Designing a minibinder against a DUF1541 domain

The binder covers a surface of loops and strands on a DUF1541 domain-containing protein from Micrococcales. Methionines and prolines make much of this surface oily, with histidines and charged side chains around them.

The target sequence: MGSKVVLSADHMPGMKGAEATVVGAFDTTTYAVDYTPTNGGAPVEDHKWVVQQELVGVGDTPLKKGDRATMSAEHMPGMKGAEATVVEVTAQPVYMVDVDADGMMMKNHKWVVEDEMSPAS

The starting binder, a helical chain of 64 residues: SVMKEIKKYLSPSQIKELKRVAREGSDAEFMEFLMKNLKKAKQSGIPGASEFLEKIKRRMAKAQ

Here is the predicted structure of the unmutated complex.
Amino acid sequence: MGSKVVLSADHMPGMKGAEATVVGAFDTTTYAVDYTPTNGGAPVEDHKWVVQQELVGVGDTPLKKGDRATMSAEHMPGMKGAEATVVEVTAQPVYMVDVDADGMMMKNHKWVVEDEMSPAS
Amino acid sequence: SVMKEIKKYLSPSQIKELKRVAREGSDAEFMEFLMKNLKKAKQSGIPGASEFLEKIKRRMAKAQ
């Protein structure tokens, strides 16, 4: 907790190469998903990452590639309430990070995984 | 830098609010605020605004 990392993920503007601080972590099943935003936005492909706890009505049972579930996740505009189609399933730790994007502090960003982070050197 | 790019299109007051939303709001609220103001910049004819807005939209449509 409080570890400083450099992000290789580019989920948000300015995130790739930014220094971040880990502020939360837990083990879960993670998903890459396809969905159509509820706000009329363009279909989203291969969104990484949605966690088990952000799928409505699935409990603790992991989904498989091709399964569909409604998301309670709200990482992006129009995501909450959209139906996700699972394209990748990985049991792995997820991390919440505070990102310093060129002096703009993006707090409590959800979610990054281990291969999207390197130690700050 | 991303902040230097964003500053081309947003006013100082819009930048102040964007930083507040980054710190205090959700990622979705941040992206909505950013895109809303990039659309305004595009409508005002600020060079590069359309390209930057489309880059942001593509990032949202594909997790890269």
């Amino acid at each position: 907790m409080g570890s400083k990392v450099v992000l290789s993920a580019d989920h948000m503007p300015g995130m790739k190469g930014a220094e971040a601080t880990v502020v939360g972590a837990f083990d879960t099943t993670t998903y890459a998903v396809d969905y159509t935003p509820t706000n009329g936005g363009a279909p989203v492909e291969d969104h990484k990452w949605v966690v088990q706890q952000e799928l409505v009505g699935v409990g603790d049972t992991p989904l498989k590639k091709g399964d569909r579930a409604t998301m309670s996740a709200e990482h992006m505009p129009g995501m909450k309430g959209a139906e996700a189609t699972v394209v990748e399933v990985t049991a792995q730790p997820v991390y919440m990070v505070d990102v310093d994007a060129d002096g703009m502090m993006m707090k409590n960003h959800k979610w990054v995984v281990e291969d999207e982070m390197s130690p700050a050197s | 830098s991303v902040m230097k790019e964003i500053k081309k299109y947003l006013s100082p007051s819009q930048i102040k609010e964007l930083k507040r939303v980054a710190r205090e709001g959700s990622d979705a609220e941040f992206m909505e605020f950013l895109m809303k103001n990039l659309k305004k910049a595009k409508q005002s004819g600020i060079p590069g605004a359309s390209e930057f807005l489309e880059k942001i939209k593509r990032r949202m449509a594909k997790a890269q």

All structures and binding effects here are computed predictions, not laboratory measurements. Each trial mutates the incumbent, the best design so far. Mutated residues belong to the binder, and the residues they touch to the target.

The first trial puts lysine in place of Arg59, which forms a salt bridge and backbone hydrogen bond with Asp10, and glutamate in place of Met60, which rests on Met76 and Pro77. Does this compromise recognition of the target? No, predicted recognition is essentially unaffected, and the incumbent stays. Lysine keeps the salt bridge without the hydrogen bond, and glutamate touches only Met76, so the lost contacts seem dispensable.

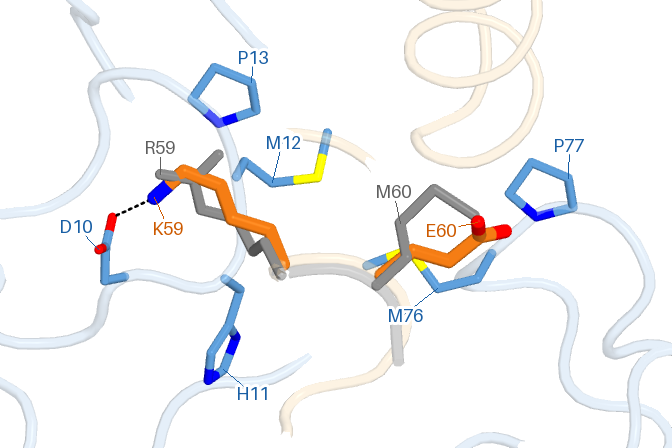
Lysine for Arg59 and glutamate for Met60 near target Asp10, Met76 and Pro77, with old side chains gray, new ones orange and target residues blue. The close-ups each come from a single predicted structure, whose polar contacts are dashed; the text follows the consensus of the predictions, so the two can differ.

The next trial pairs that glutamate with lysine in place of Ala28, which touches Met76 and Pro77 and bonds to the His75 backbone. Is this an improvement? No; predicted binding is neither better nor worse. Lysine adds a salt bridge to Glu74, but Glu60 has no stable contact and a few others disappear, so gains and losses may cancel.

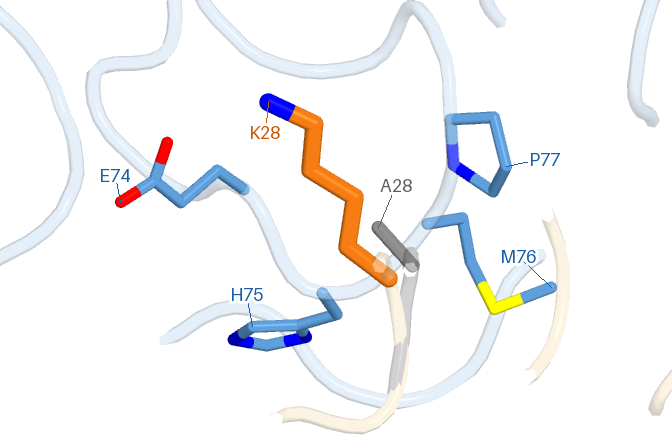
Lysine for Ala28 beside target Glu74, His75, Met76 and Pro77.

Now arginine goes in place of Lys4, which grazes Asp102, glutamate in place of Arg23, which leans on Lys107, and glycine in place of Ala61. The backbones of Arg23 and Ala61 bond to Met105 and Glu45, respectively. Would you expect less or more avid binding? About equally avid, the prediction says. Glu23 keeps its contacts, as suits a backbone-mediated role. Gly61 loses its bond and binder Ala22 its contacts, perhaps offset by new bonds to Asp102 and His47.

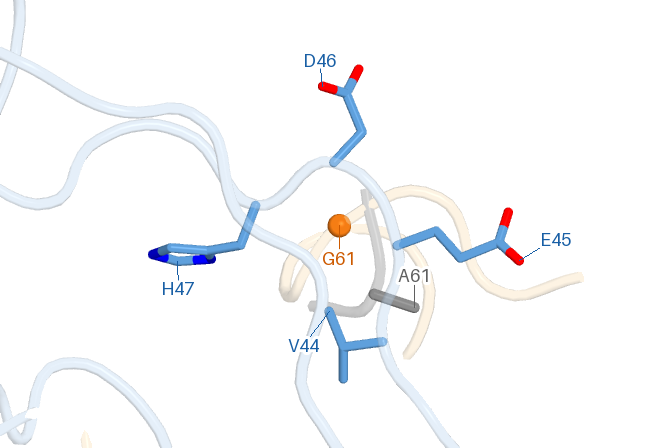
Glycine for Ala61 near target Val44 to His47, with the old binder laid onto the new pose.

Take proline in place of Leu18, which touches Met104, isoleucine in place of Met31, which spans Met12, Pro13, Met76 and Pro77, and arginine in place of Lys62, which brushes Glu45. Do they bring about stronger binding? No, predicted binding weakens sharply, and no reliable complex emerges. Proline may break the second helix, and branched isoleucine may lack methionine's reach.

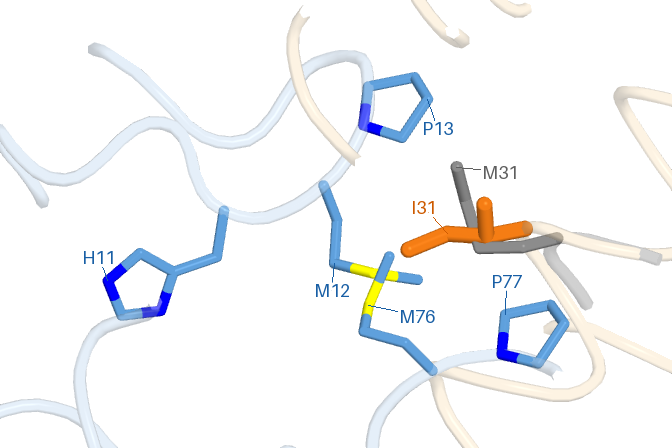
Isoleucine for Met31 near target Met12, Pro13, Met76 and Pro77, with the variant laid onto the earlier pose.

Can you say whether serine in place of Ala28, the His75 partner, and methionine in place of Arg59, the Asp10 partner, raise binding? They don't; predicted binding is flat. Both polar links vanish, while Met59 lies against His11, Met12 and Pro13. Nonpolar contact appears sufficient there in this pose.

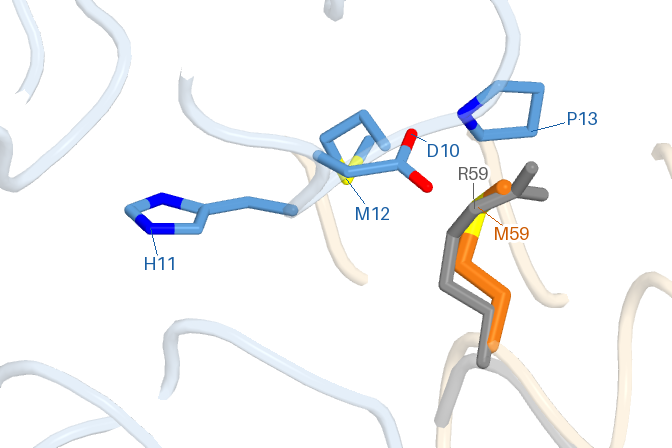
Methionine for Arg59 beside target Asp10 to Pro13.

Glu32 and Met60 both touch Pro77. Do asparagine in place of Glu32 and serine in place of Met60 compromise recognition? No, modelled recognition holds steady. Asparagine still meets Pro77, while serine only skims Val44 and Met76, again suggesting that Met60 contributes little.

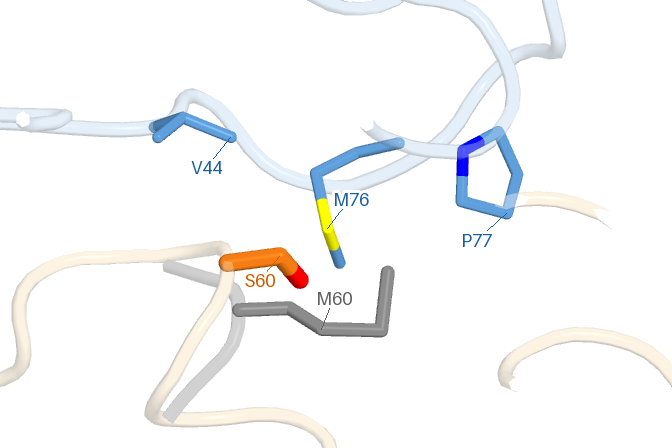
Serine for Met60 near target Val44, Met76 and Pro77.

Asp27 touches Met12 and hydrogen-bonds to His109, while Ala63 rests on Asp46. Do serine in place of Asp27 and methionine in place of Ala63 represent an improvement? No; predicted binding is about the same. Serine preserves the bond, so a negative charge seems unnecessary. Methionine reaches His11, His47 and Met76 without evident benefit.

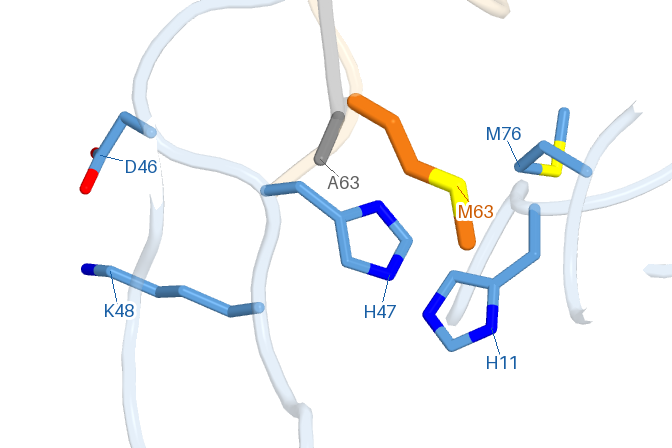
Methionine for Ala63 near target His11, Asp46, His47 and Met76.

Ala22 nestles against Met104 and Met106 and bonds to the Lys107 backbone. With glycine in place of Ala22, and lysines in place of Arg59 and Ala61, the partners of Asp10 and Glu45, is binding less or more avid? Less avid, by prediction, with no dependable placement. Lys59 was tolerated earlier, so suspicion falls on Lys61 or on glycine, which removes a packing methyl group and can loosen a helix.

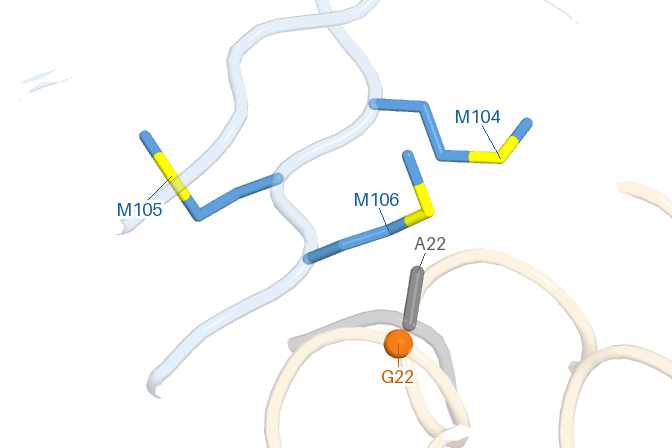
Glycine for Ala22 beside target Met104, Met105 and Met106.

Next come lysine in place of Ser1, which hydrogen-bonds to Asp102, isoleucine in place of Lys19, which grazes Met104, and asparagine in place of Asp27, the His109 partner. Does stronger binding result? No, computed binding weakens, and the pose becomes uncertain. Disturbing the polar links could be responsible, though asparagine can also hydrogen-bond and no mutation is isolated.

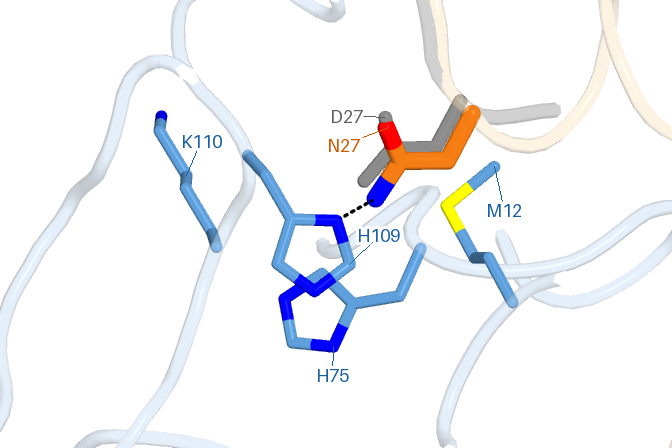
Asparagine for Asp27 near target Met12, His75, His109 and Lys110.

Val2 lies on Pro13 and Gly14, and Phe30 sits among Met12, Pro13, Met104 and Met106. Do isoleucine in place of Val2 and aspartate in place of Phe30 raise binding? They don't; they greatly lower predicted binding, leaving no trustworthy pose. Burying a charge in that oily patch is probably costly, although isoleucine may contribute.

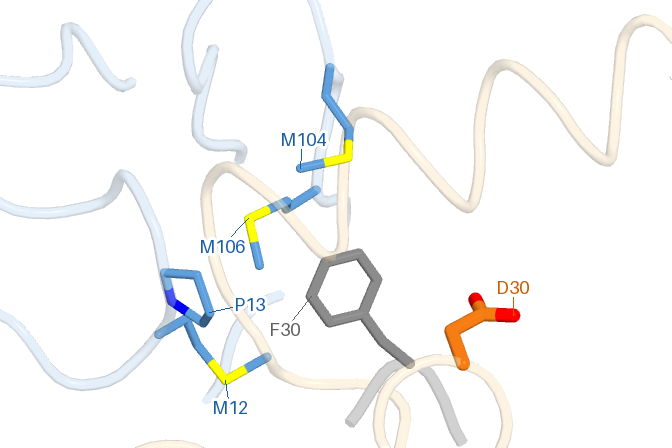
Aspartate for Phe30 among target Met12, Pro13, Met104 and Met106, with the variant laid onto the earlier pose.

Lysine in place of Ala28, beside Met76 and Pro77, now joins tryptophan in place of Ala61, the Glu45 partner. Is recognition compromised? No, predicted recognition improves, and this becomes the incumbent. Lys28 pairs with Glu74, while Trp61 covers His11, Met12 and Pro13 and bonds to the Asp10 and Met12 backbones. The pose shifts: binder Arg59 leaves Asp10 for target Tyr35 and Val44, and binder Met35 replaces Met60 against Pro77. Since lysine brought no gain alongside Glu60, the broad tryptophan ring is the likelier cause, though untested alone.

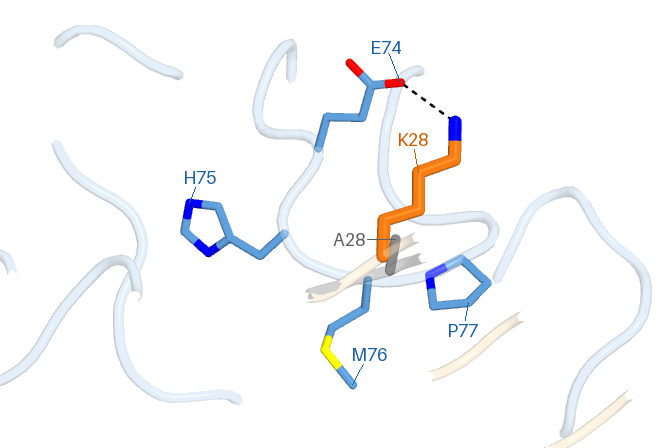
Lysine for Ala28 beside target Glu74, His75, Met76 and Pro77.

Do tyrosine in place of Val2, on Pro13 and Gly14, and alanine in place of Asp27, the His109 partner, improve on this incumbent? No, the prediction is a large regression without a reliable pose. Alanine has no side chain able to bond to His109, and tyrosine may be too bulky.

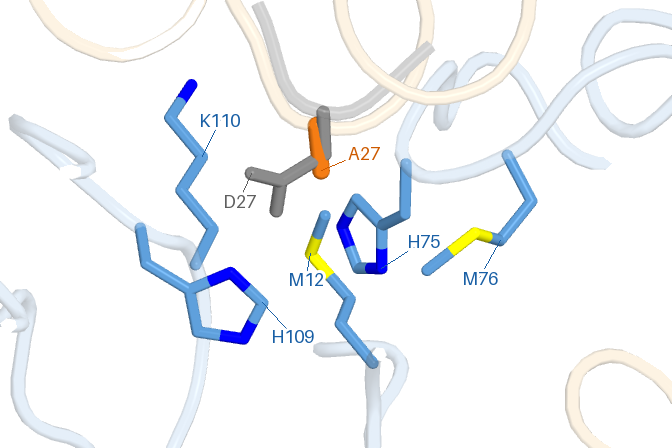
Alanine for Asp27 near target Met12, His75 and His109.

Met3 touches Asp102 and Met104, and Lys62 now touches Asp10. With isoleucine in place of Met3 and asparagine in place of Lys62, is binding less or more avid? Much more avid, as modelled, and both mutations carry forward. Isoleucine additionally reaches Gly14 and Ala101, and binder Lys19 settles on Met104. Asparagine only skims Asp10 and Lys16, so snugger packing by isoleucine is a plausible, unproven explanation.

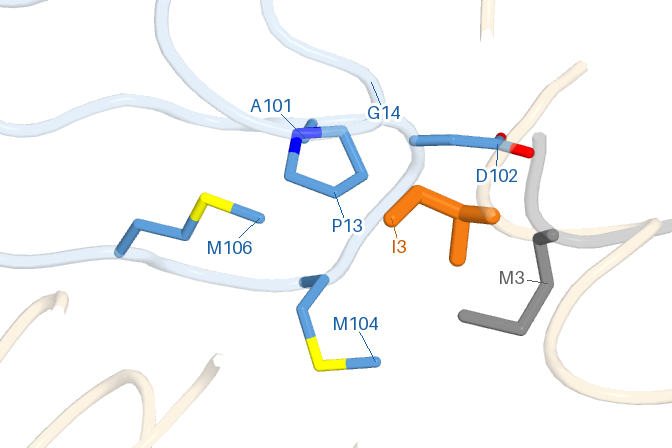
Isoleucine for Met3 near target Gly14, Ala101, Asp102 and Met104.

Consider phenylalanine in place of Val2, on Pro13, with leucine in place of Ala22 and glutamate in place of Arg23, which both lie along Met104 to Lys107. Do they bring about stronger binding? No, predicted binding weakens greatly, and no convincing complex forms. Glu23 was tolerated before, so crowding by phenylalanine or leucine seems likelier.

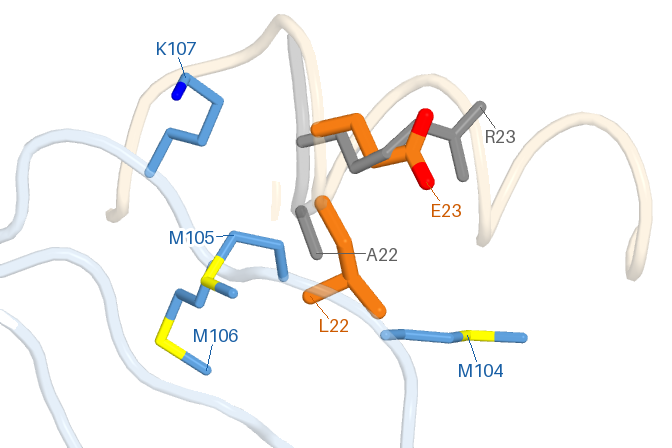
Leucine for Ala22 and glutamate for Arg23 along target Met104 to Lys107.

Can you say whether leucine in place of Phe30, in the methionine patch, and phenylalanine in place of Trp61, over His11 to Pro13, raise binding? They don't; predicted binding falls steeply. Leucine misses Pro13 and Met104, phenylalanine cannot donate the hydrogen bond to Asp10, and binder Arg59 loses Tyr35 and Val44. Hydrophobicity alone appears insufficient for this pair.

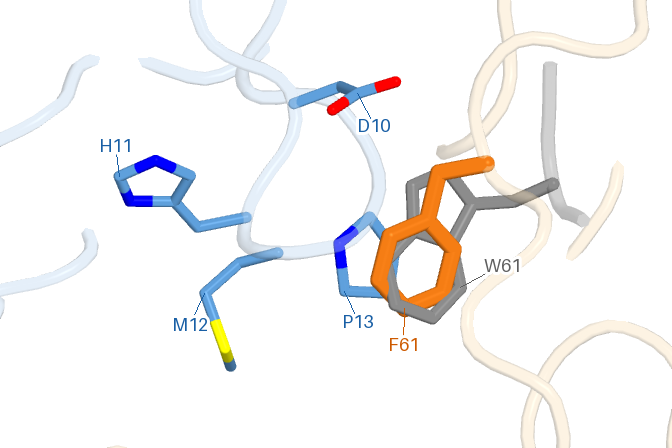
Phenylalanine for Trp61 beside target Asp10 to Pro13.

Val2 touches Pro13, Gly25 grazes Lys107, and Ala63 has no lasting contact. Do proline in place of Val2 and lysines in place of Gly25 and Ala63 compromise recognition? No, predicted recognition improves, giving a new incumbent. Proline touches both Pro13 and Gly14 and may suit the start of a helix. The lysines add no contacts, so the interface explains little about their share.

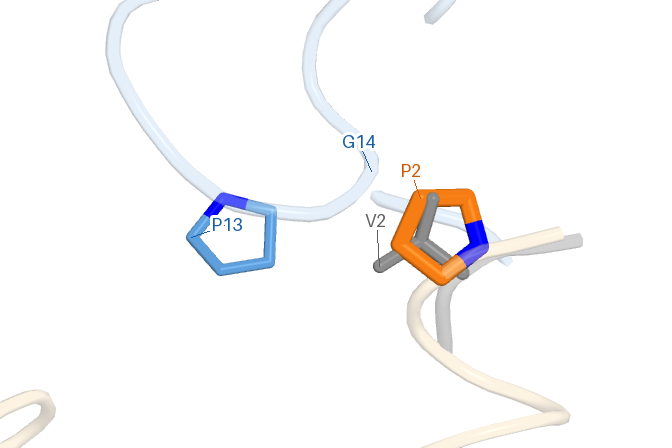
Proline for Val2 against target Pro13 and Gly14.

Arg59 now hydrogen-bonds to Tyr35 and His47 and touches Val44 and Met76. Do lysine in place of Arg59 and isoleucine in place of Pro2, on Pro13 and Gly14, represent an improvement? No, a large predicted regression. Isoleucine keeps proline's contacts, but lysine loses the hydrogen bonds and binder Ile3 leaves Ala101. Arginine, replaceable earlier, may matter in the shifted pose, though losing proline could also hurt.

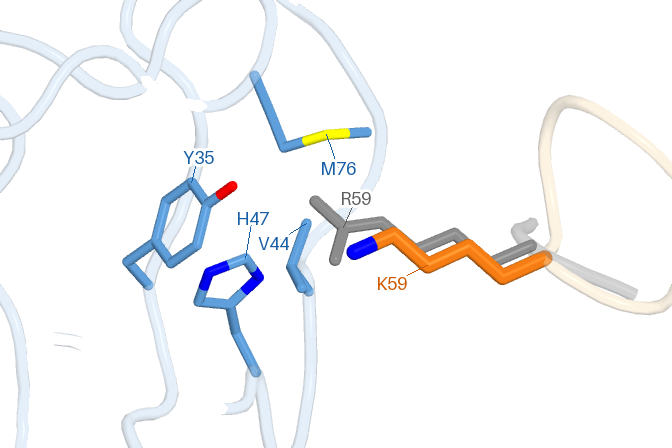
Lysine for Arg59 near target Tyr35, Val44, His47 and Met76.

With histidine in place of Arg23, the Met105 partner, and proline in place of Asp27, the His109 partner, is binding less or more avid? Far less avid, by prediction. Histidine keeps the backbone bond, but proline loses His109 and binder Phe30 slips off Pro13, which points toward proline as the cause.

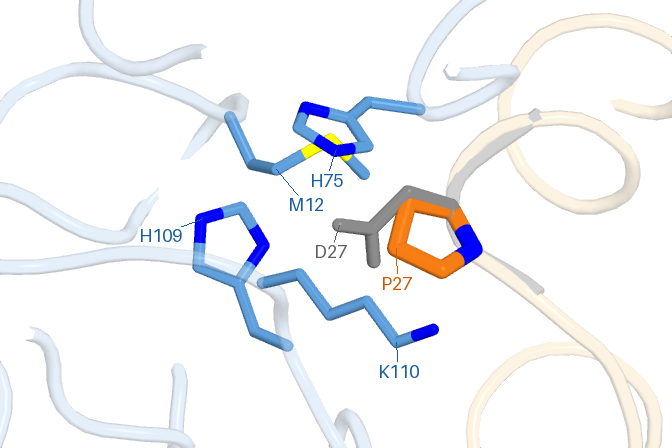
Proline for Asp27 near target Met12, His75, His109 and Lys110.

The best design carries Pro2, Ile3, Lys25, Lys28, Trp61, Asn62 and Lys63. Its modelled interface is confident, and its predicted binding is far better than the starting binder's.

Its sequence: SPIKEIKKYLSPSQIKELKRVAREKSDKEFMEFLMKNLKKAKQSGIPGASEFLEKIKRRMWNKQ

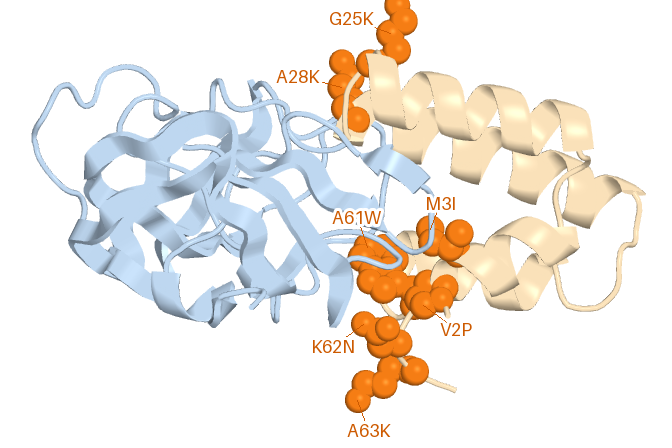
The final complex, with the target pale blue, the binder pale orange and side chains that differ from the start as orange spheres.

The predictions favor a binder that covers the target's methionines and prolines with well-fitted nonpolar side chains. Binder Phe30 and Met31 sit centrally on Met12 and Pro13, Trp61 adds a large ring and a hydrogen bond to Asp10, and Ile3, Leu18 and a small Ala22 surround Met104. Compact proline suits binder position 2. Around this core, the favored polar links are aspartate or serine at 27 for His109, Lys28 for Glu74, Ser1 for Asp102 and, in the shifted pose, Arg59 for Tyr35 and His47.

The predictions argue against bulk at binder positions 2 and 22, glycine at 22, proline at 18 or 27, alanine or asparagine at 27, charge at 30, and smaller side chains at 30 and 61. Because every trial combines mutations, these single-position preferences remain inferences.